Student: The target is a DUF4259 domain-containing protein: MGAWGYGNFENDIVLDWVEDLLDTQDLRLISESINTVLDDSYLDAATASIAVGAIEILAAMQNRPGTEDYDDELEDWINQHKGQGTNLLVTANEALGKILTISELKELWQESENYEDWVKTIKELEERLIL

The starting nanobody, numbered sequentially along its chain, is: QVQLVESGGGMVQPGGSLRLSCAASGFTFRLYDMSWVRRAPGKGPEWVSVIKARRGTTSYADSVEGRFTISRDNAKNTLYLQMNSLKPEDTALYYCARNVELYGLPSAYWGQGTQVTVSS

Backbone model:
Amino acid sequence: MGAWGYGNFENDIVLDWVEDLLDTQDLRLISESINTVLDDSYLDAATASIAVGAIEILAAMQNRPGTEDYDDELEDWINQHKGQGTNLLVTANEALGKILTISELKELWQESENYEDWVKTIKELEERLIL
Amino acid sequence: QVQLVESGGGMVQPGGSLRLSCAASGFTFRLYDMSWVRRAPGKGPEWVSVIKARRGTTSYADSVEGRFTISRDNAKNTLYLQMNSLKPEDTALYYCARNVELYGLPSAYWGQGTQVTVSS
């Protein structure tokens, strides 16, 4: 697993997962990634990173995208699912809270010079899920 | 927490074979590239092989290519190294590793290792 920035798509794990998402027609991969975060097991960095990416896509489906640069295929997939997934928003918000407080992803970023930048990125996503 | 436990080492004569295993727990094994690294007596760590999470693409150090085979079983959270045509220079402590890198800040996790000894 490698990350080259603190942006929600700036790692190879999320980009690989997006390749799988683009082959789907439903929200199952998004809902599964979010719900996996809320299990009682230890939340490893790859699982947390995938969930952050899935939640970013969910926000974009609600017409609340961030500053992430989507390729054309992902943008098309999002447009085809606009307005879907509103039932996931509360769970997504809970998942982001857990990622910020008790995850291997947080532990790794805390050891870097960019921890505050990463926290800000996650909190900005969290705000876009709330009205 | 992340745990990696290597096994399957032992003593073998030149030309022999061994199969190493690495049991992984505490993380979602199928999402990570996994590596074998070895440390010969009096030497630093030497990369041996890697298997990627996506597609299972493999790569090997020149010194072992054609003789060693890395594989994984995601259902069992287990990494393997099949070692054939063993040579005395393969004598080392063998570790499995999970690598994570954020902005070039590596976070490698290694097991305790399993000893392989190749001698007459």

Tutor: None of these binders has been made or tested, so every structure and binding effect here is a prediction.

Student: How does the mutant with T to S at position 28 and R to E at position 54 stack up against the starting design?

Tutor: Behind it in predicted binding. The binder's T28 hydrogen-bonds to target D44 and T47, while its R54 lies against target D16 and E19 and forms a salt bridge with D20. The mutant has no reliable pose. Glutamate would probably be repelled by that acidic patch, though either mutation could be responsible.

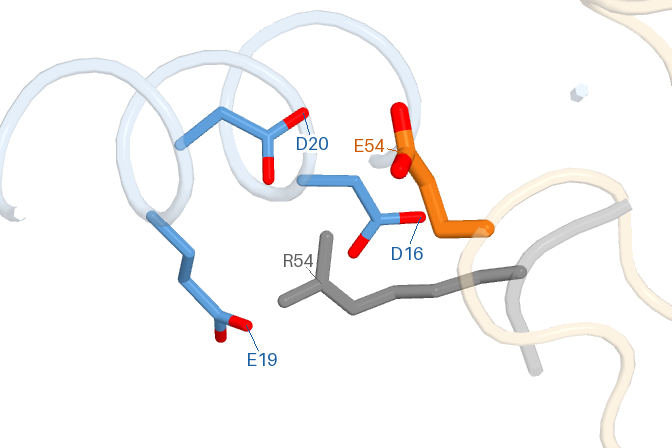
R to E at position 54 near target D16, E19 and D20, with the old side chain gray, the new one orange and target residues blue. Here and below, any dashes link polar atoms that lie close in one sampled model; some don't hold up in repeat predictions, and the text doesn't count them.

Student: Is Y to I at position 32 harmful or helpful?

Tutor: Harmful, the prediction suggests. The tyrosine rests on target D44 and A46 and hydrogen-bonds to D44 and the backbone of A45 and A46. Where isoleucine would sit is uncertain, but its side chain cannot make those bonds.

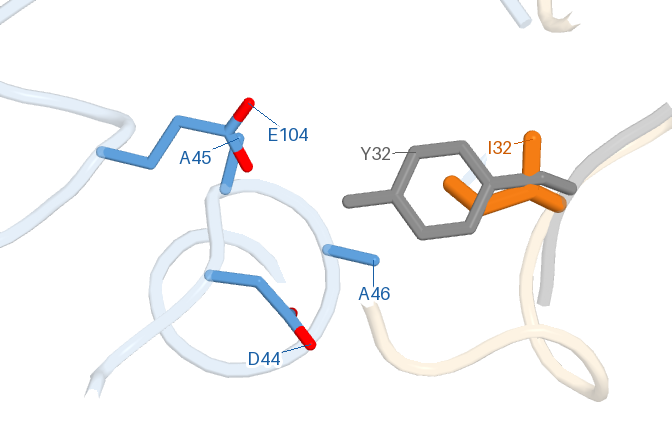
Y to I at position 32, with target D44, A45 and A46.

Student: Is binding impaired by T to H at position 28, L to M at position 31 and R to F at position 98?

Tutor: Yes, it is predicted to weaken, and no clear pose emerges. At stake are the threonine's hydrogen bonds, the leucine's packing against target A46 and I50, and the arginine's salt bridge to target E104. Their effects cannot be separated here.

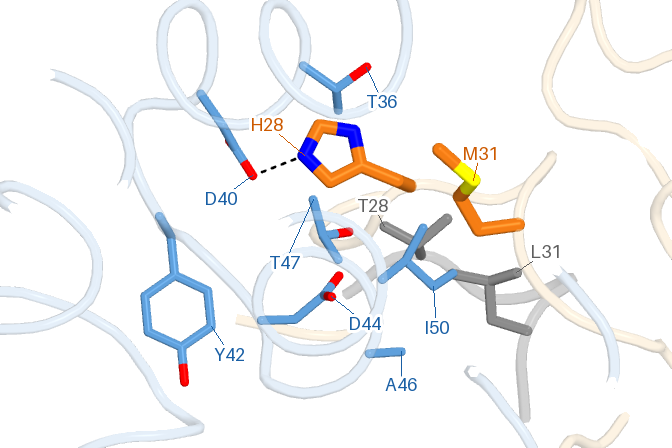
T to H at position 28 and L to M at position 31, with target D44, A46, T47 and I50.

Student: Does R to K at position 54 with L to W at position 102 improve binding?

Tutor: Yes, predicted binding improves greatly, making this the best design so far. In CDR3, the leucine touches target A3, L108 and W109; tryptophan keeps these and adds G2, I13 and L105. In CDR2, lysine keeps the salt bridge to target D20 and adds one to E19. Binder Y32, D33 and V100 also gain contact with target M1. The large ring plausibly fills a hydrophobic pocket better, but lysine may share the credit.

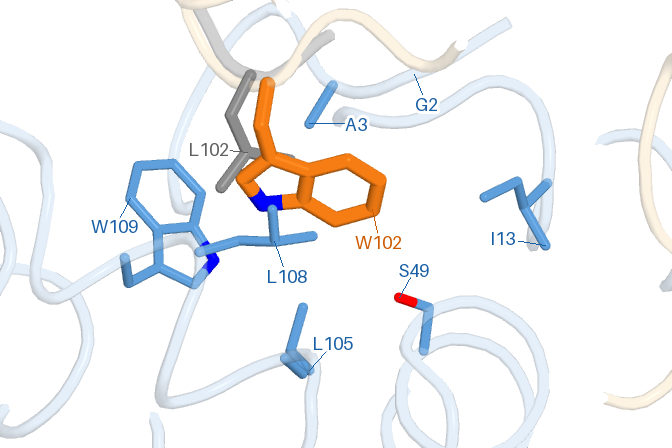
L to W at position 102, with target G2, A3, I13, L105, L108 and W109.

Student: How does T to L at position 28 compare with that design?

Tutor: Far behind it in modelled binding. Leucine keeps the backbone hydrogen bond to target D44 and touches T47, but loses threonine's side-chain bonds to both. This CDR1 position seems to need the hydroxyl more than extra bulk.

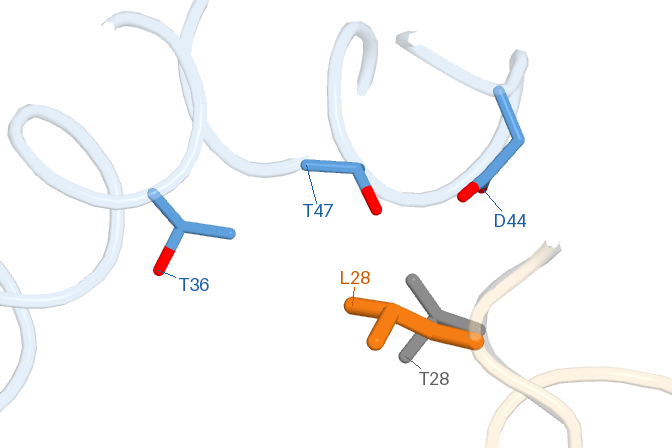
T to L at position 28, with target T36, D44 and T47.

Student: Are T to I at position 57, N to L at position 99 and E to D at position 101 harmful or helpful?

Tutor: Helpful, by prediction, and all three are carried forward. The contacts do not explain why. Before and after, binder position 57 has no stable target contact, 99 only grazes target M1, and 101 pairs its backbone with that of target M1 and A3.

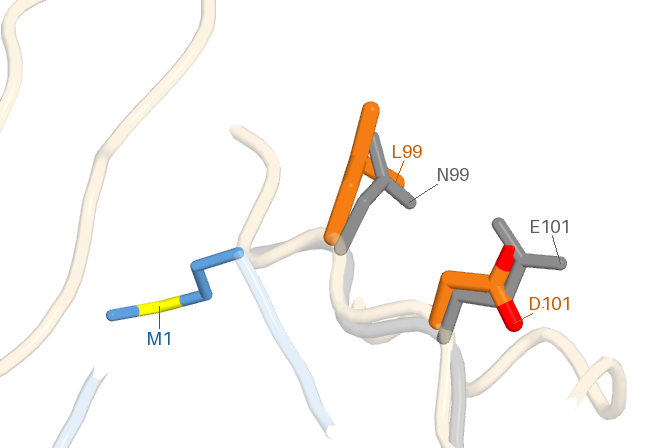
E to D at position 101 and N to L at position 99, with target M1.

Student: Is binding impaired by W to V at position 102 with Y to I at position 103?

Tutor: Yes, computed binding falls, and the binder shifts. Valine reaches only target N11, S49 and L105. The tyrosine makes a backbone hydrogen bond with target A3 and lies against W4, G5, W109 and N114, whereas isoleucine just touches L108 and W109. Packing around target M1 is lost too. One or both rings may hold the loop in place.

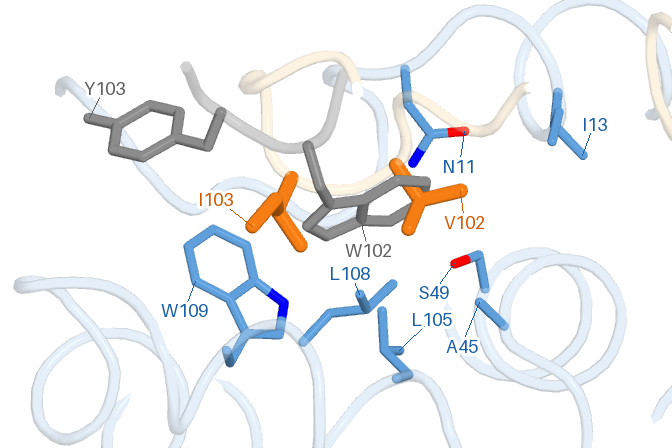
W to V at position 102 and Y to I at position 103 near target N11, S49, L105, L108 and W109, with the old binder laid onto the new pose.

Student: Do K to R at position 54, D to S at position 101 and W to V at position 102 improve binding?

Tutor: No, they are predicted to make it much worse, leaving no trustworthy pose. Arginine keeps the charge, and position 101 binds through its backbone, so losing tryptophan is my main suspect, though it is not isolated.

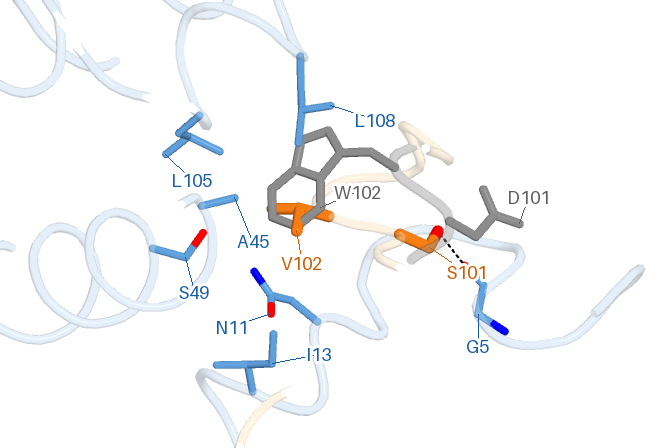
W to V at position 102 and D to S at position 101, with target I13, L105 and L108.

Student: How does W to D at position 102 alone stack up against the best design so far?

Tutor: Far behind it in the prediction, with no dependable placement. Aspartate is small and charged, so it probably cannot replace a broad ring against target I13, L105 and L108. This directly supports the importance of binder W102.

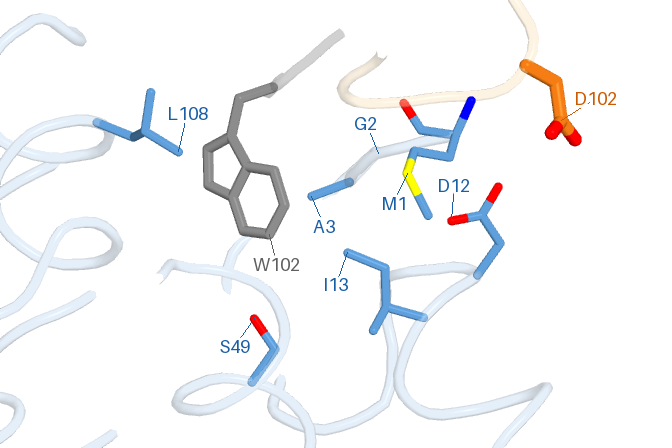
W to D at position 102 near target A3, I13 and L108, with the mutant laid onto the earlier design's pose.

Student: Is R to T at position 98 harmful or helpful?

Tutor: Very harmful to predicted binding. The arginine pairs with E104 on a target helix. The mutant's pose is unresolved, but threonine is short and neutral, so losing that salt bridge is the likely cause.

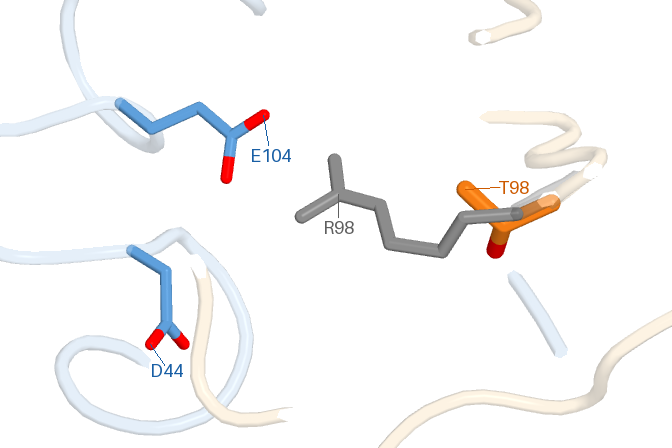
R to T at position 98, with target D44 and E104.

Student: Is binding impaired by D to N at position 101 with W to V at position 102?

Tutor: Yes, severely, as modelled. Binder position 101 loses its backbone bonds to target M1 and A3, and valine retains only target L108. Binder Y32 and D33 also let go of M1. Pocket filling and backbone pairing may depend on each other.

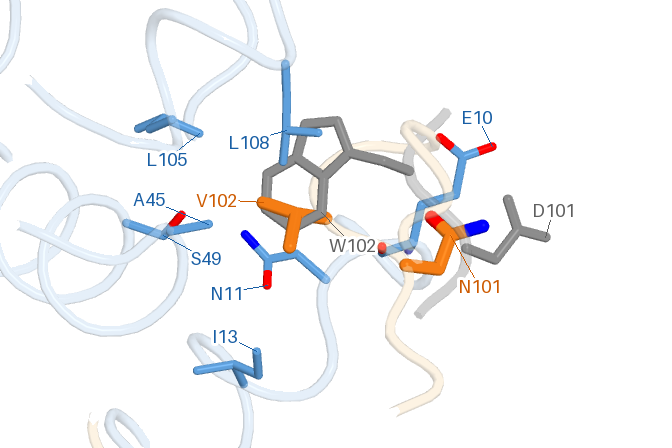
W to V at position 102 and D to N at position 101 near target I13, L105 and L108, with the old binder laid onto the new pose.

Student: Do R to H at position 98, S to T at position 107 and Y to R at position 109 improve binding?

Tutor: No, expected binding is much worse. Histidine loses the salt bridge to target E104. The other positions, previously marginal, engage: binder T107 touches target L108, and binder R109 pairs with E104. A bridge from elsewhere apparently does not compensate, at least in this combination.

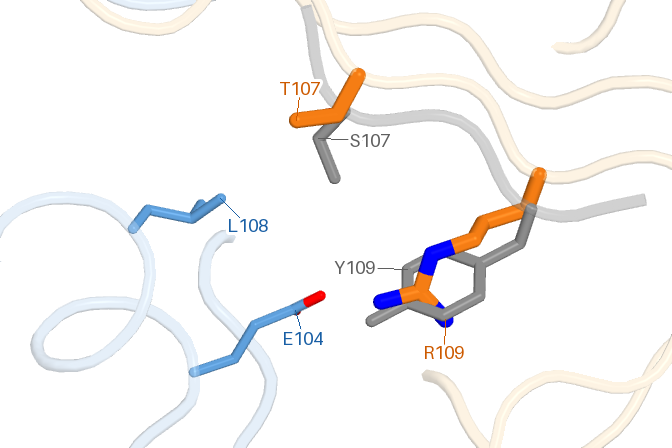
Y to R at position 109 and S to T at position 107, with target E104 and L108.

Student: Where does the mutant with G to I at position 26, R to H at position 98 and L to N at position 105 stand?

Tutor: Far behind the best design so far in predicted binding, with no convincing pose. The glycine only brushes target Y42, and the leucine rests on target S112. Every mutant lacking binder R98 fares worse, which points to that loss, although the other mutations may contribute.

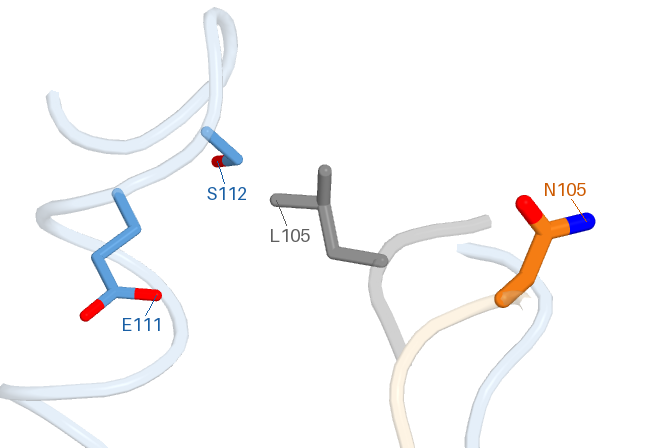
L to N at position 105 near target E111 and S112, with the mutant laid onto the earlier design's pose.

Student: Is V to L at position 100 harmful or helpful?

Tutor: Helpful, according to the prediction, so this becomes the best design so far. Both side chains lie against target M1. The longer leucine may fit the methionine more snugly, but it gains no new partner.

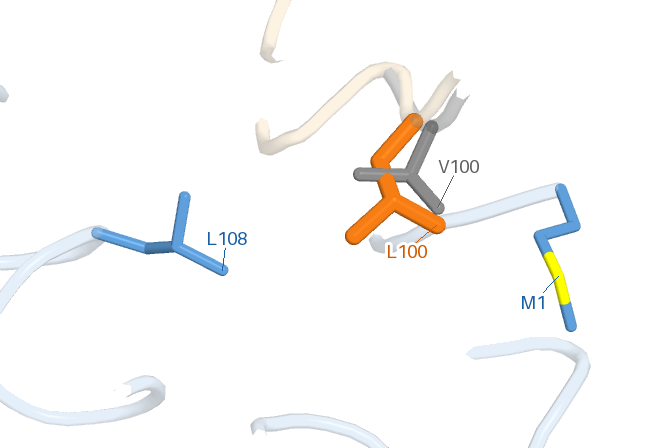
V to L at position 100, with target M1 and L108.

Student: Is binding impaired by L to K at position 100 with Y to H at position 109?

Tutor: Yes, computed binding drops sharply, and the pose becomes uncertain. The tyrosine hardly reaches target E104, so the likelier problem is a charge where leucine meets the nonpolar side chain of target M1. Neither mutation appears alone, however.

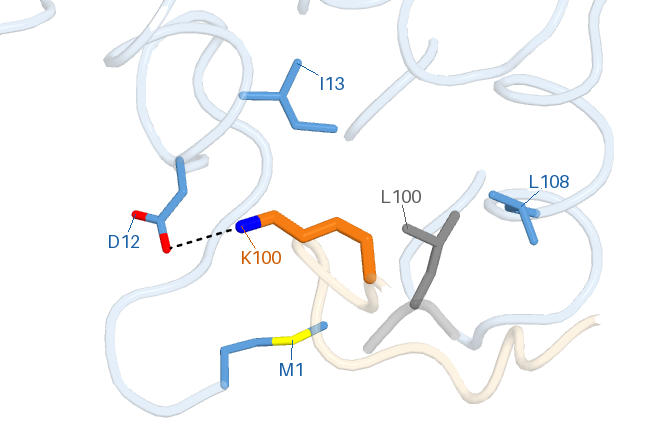
L to K at position 100, with target M1, D12, I13 and L108.

Student: Does L to I at position 31 improve binding?

Tutor: No, it makes predicted binding worse. Leucine touches target A46 and I50, while isoleucine keeps only A46, perhaps because it branches closer to the backbone. Binder K54 gains packing against target E19, which is evidently not enough.

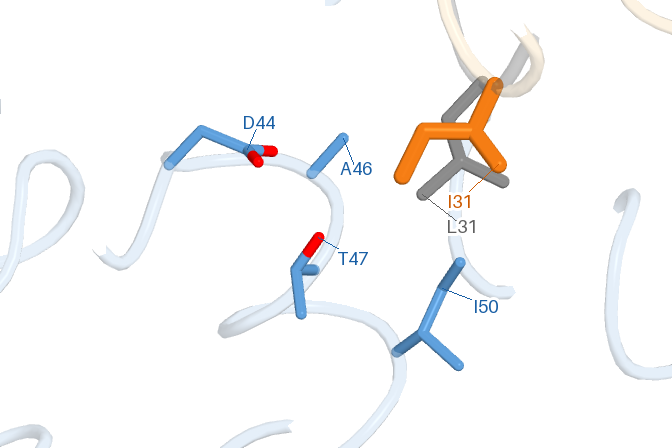
L to I at position 31, with target A46 and I50.

Student: Which design is best overall?

Tutor: The one combining R to K at position 54, T to I at position 57, N to L at position 99, V to L at position 100, E to D at position 101 and L to W at position 102. It is predicted to bind far better than the start, with a confidently modelled interface.

Its sequence is: QVQLVESGGGMVQPGGSLRLSCAASGFTFRLYDMSWVRRAPGKGPEWVSVIKAKRGITSYADSVEGRFTISRDNAKNTLYLQMNSLKPEDTALYYCARLLDWYGLPSAYWGQGTQVTVSS

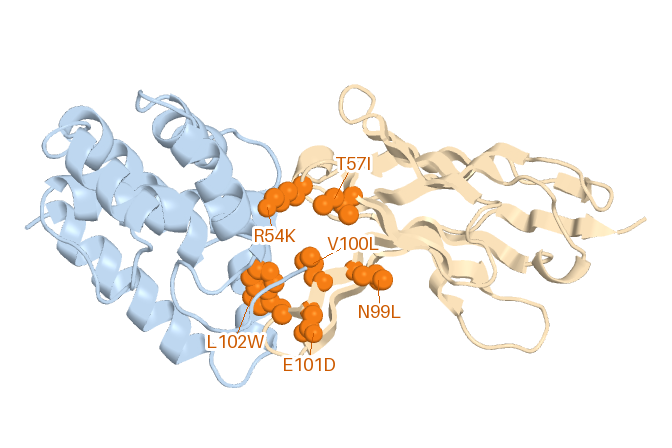
The final complex, with the target pale blue, the binder pale orange and side chains that differ from the start as orange spheres.

Student: What does this target want from a binder?

Tutor: In CDR3, the predictions favor a large aromatic at 102, with tryptophan against target I13, L105, L108 and W109, and probably tyrosine at 103. They favor leucine at 100 against target M1, and backbone pairing from 101 and 103 to the target's N-terminal residues.

Around that core, they favor positive charges facing acids: arginine at 98 for target E104 and, less certainly, lysine at 54 near target D16 and E19. In CDR1, they favor hydroxyl-bearing T28 and Y32 around target D44, and leucine at 31 reaching target I50.

They disfavor small or acidic residues at 102, aliphatic replacements at 28 or 32, and giving up R98. Judging only from combined mutations, an acid at 54 or a positive charge at 100 is also best avoided.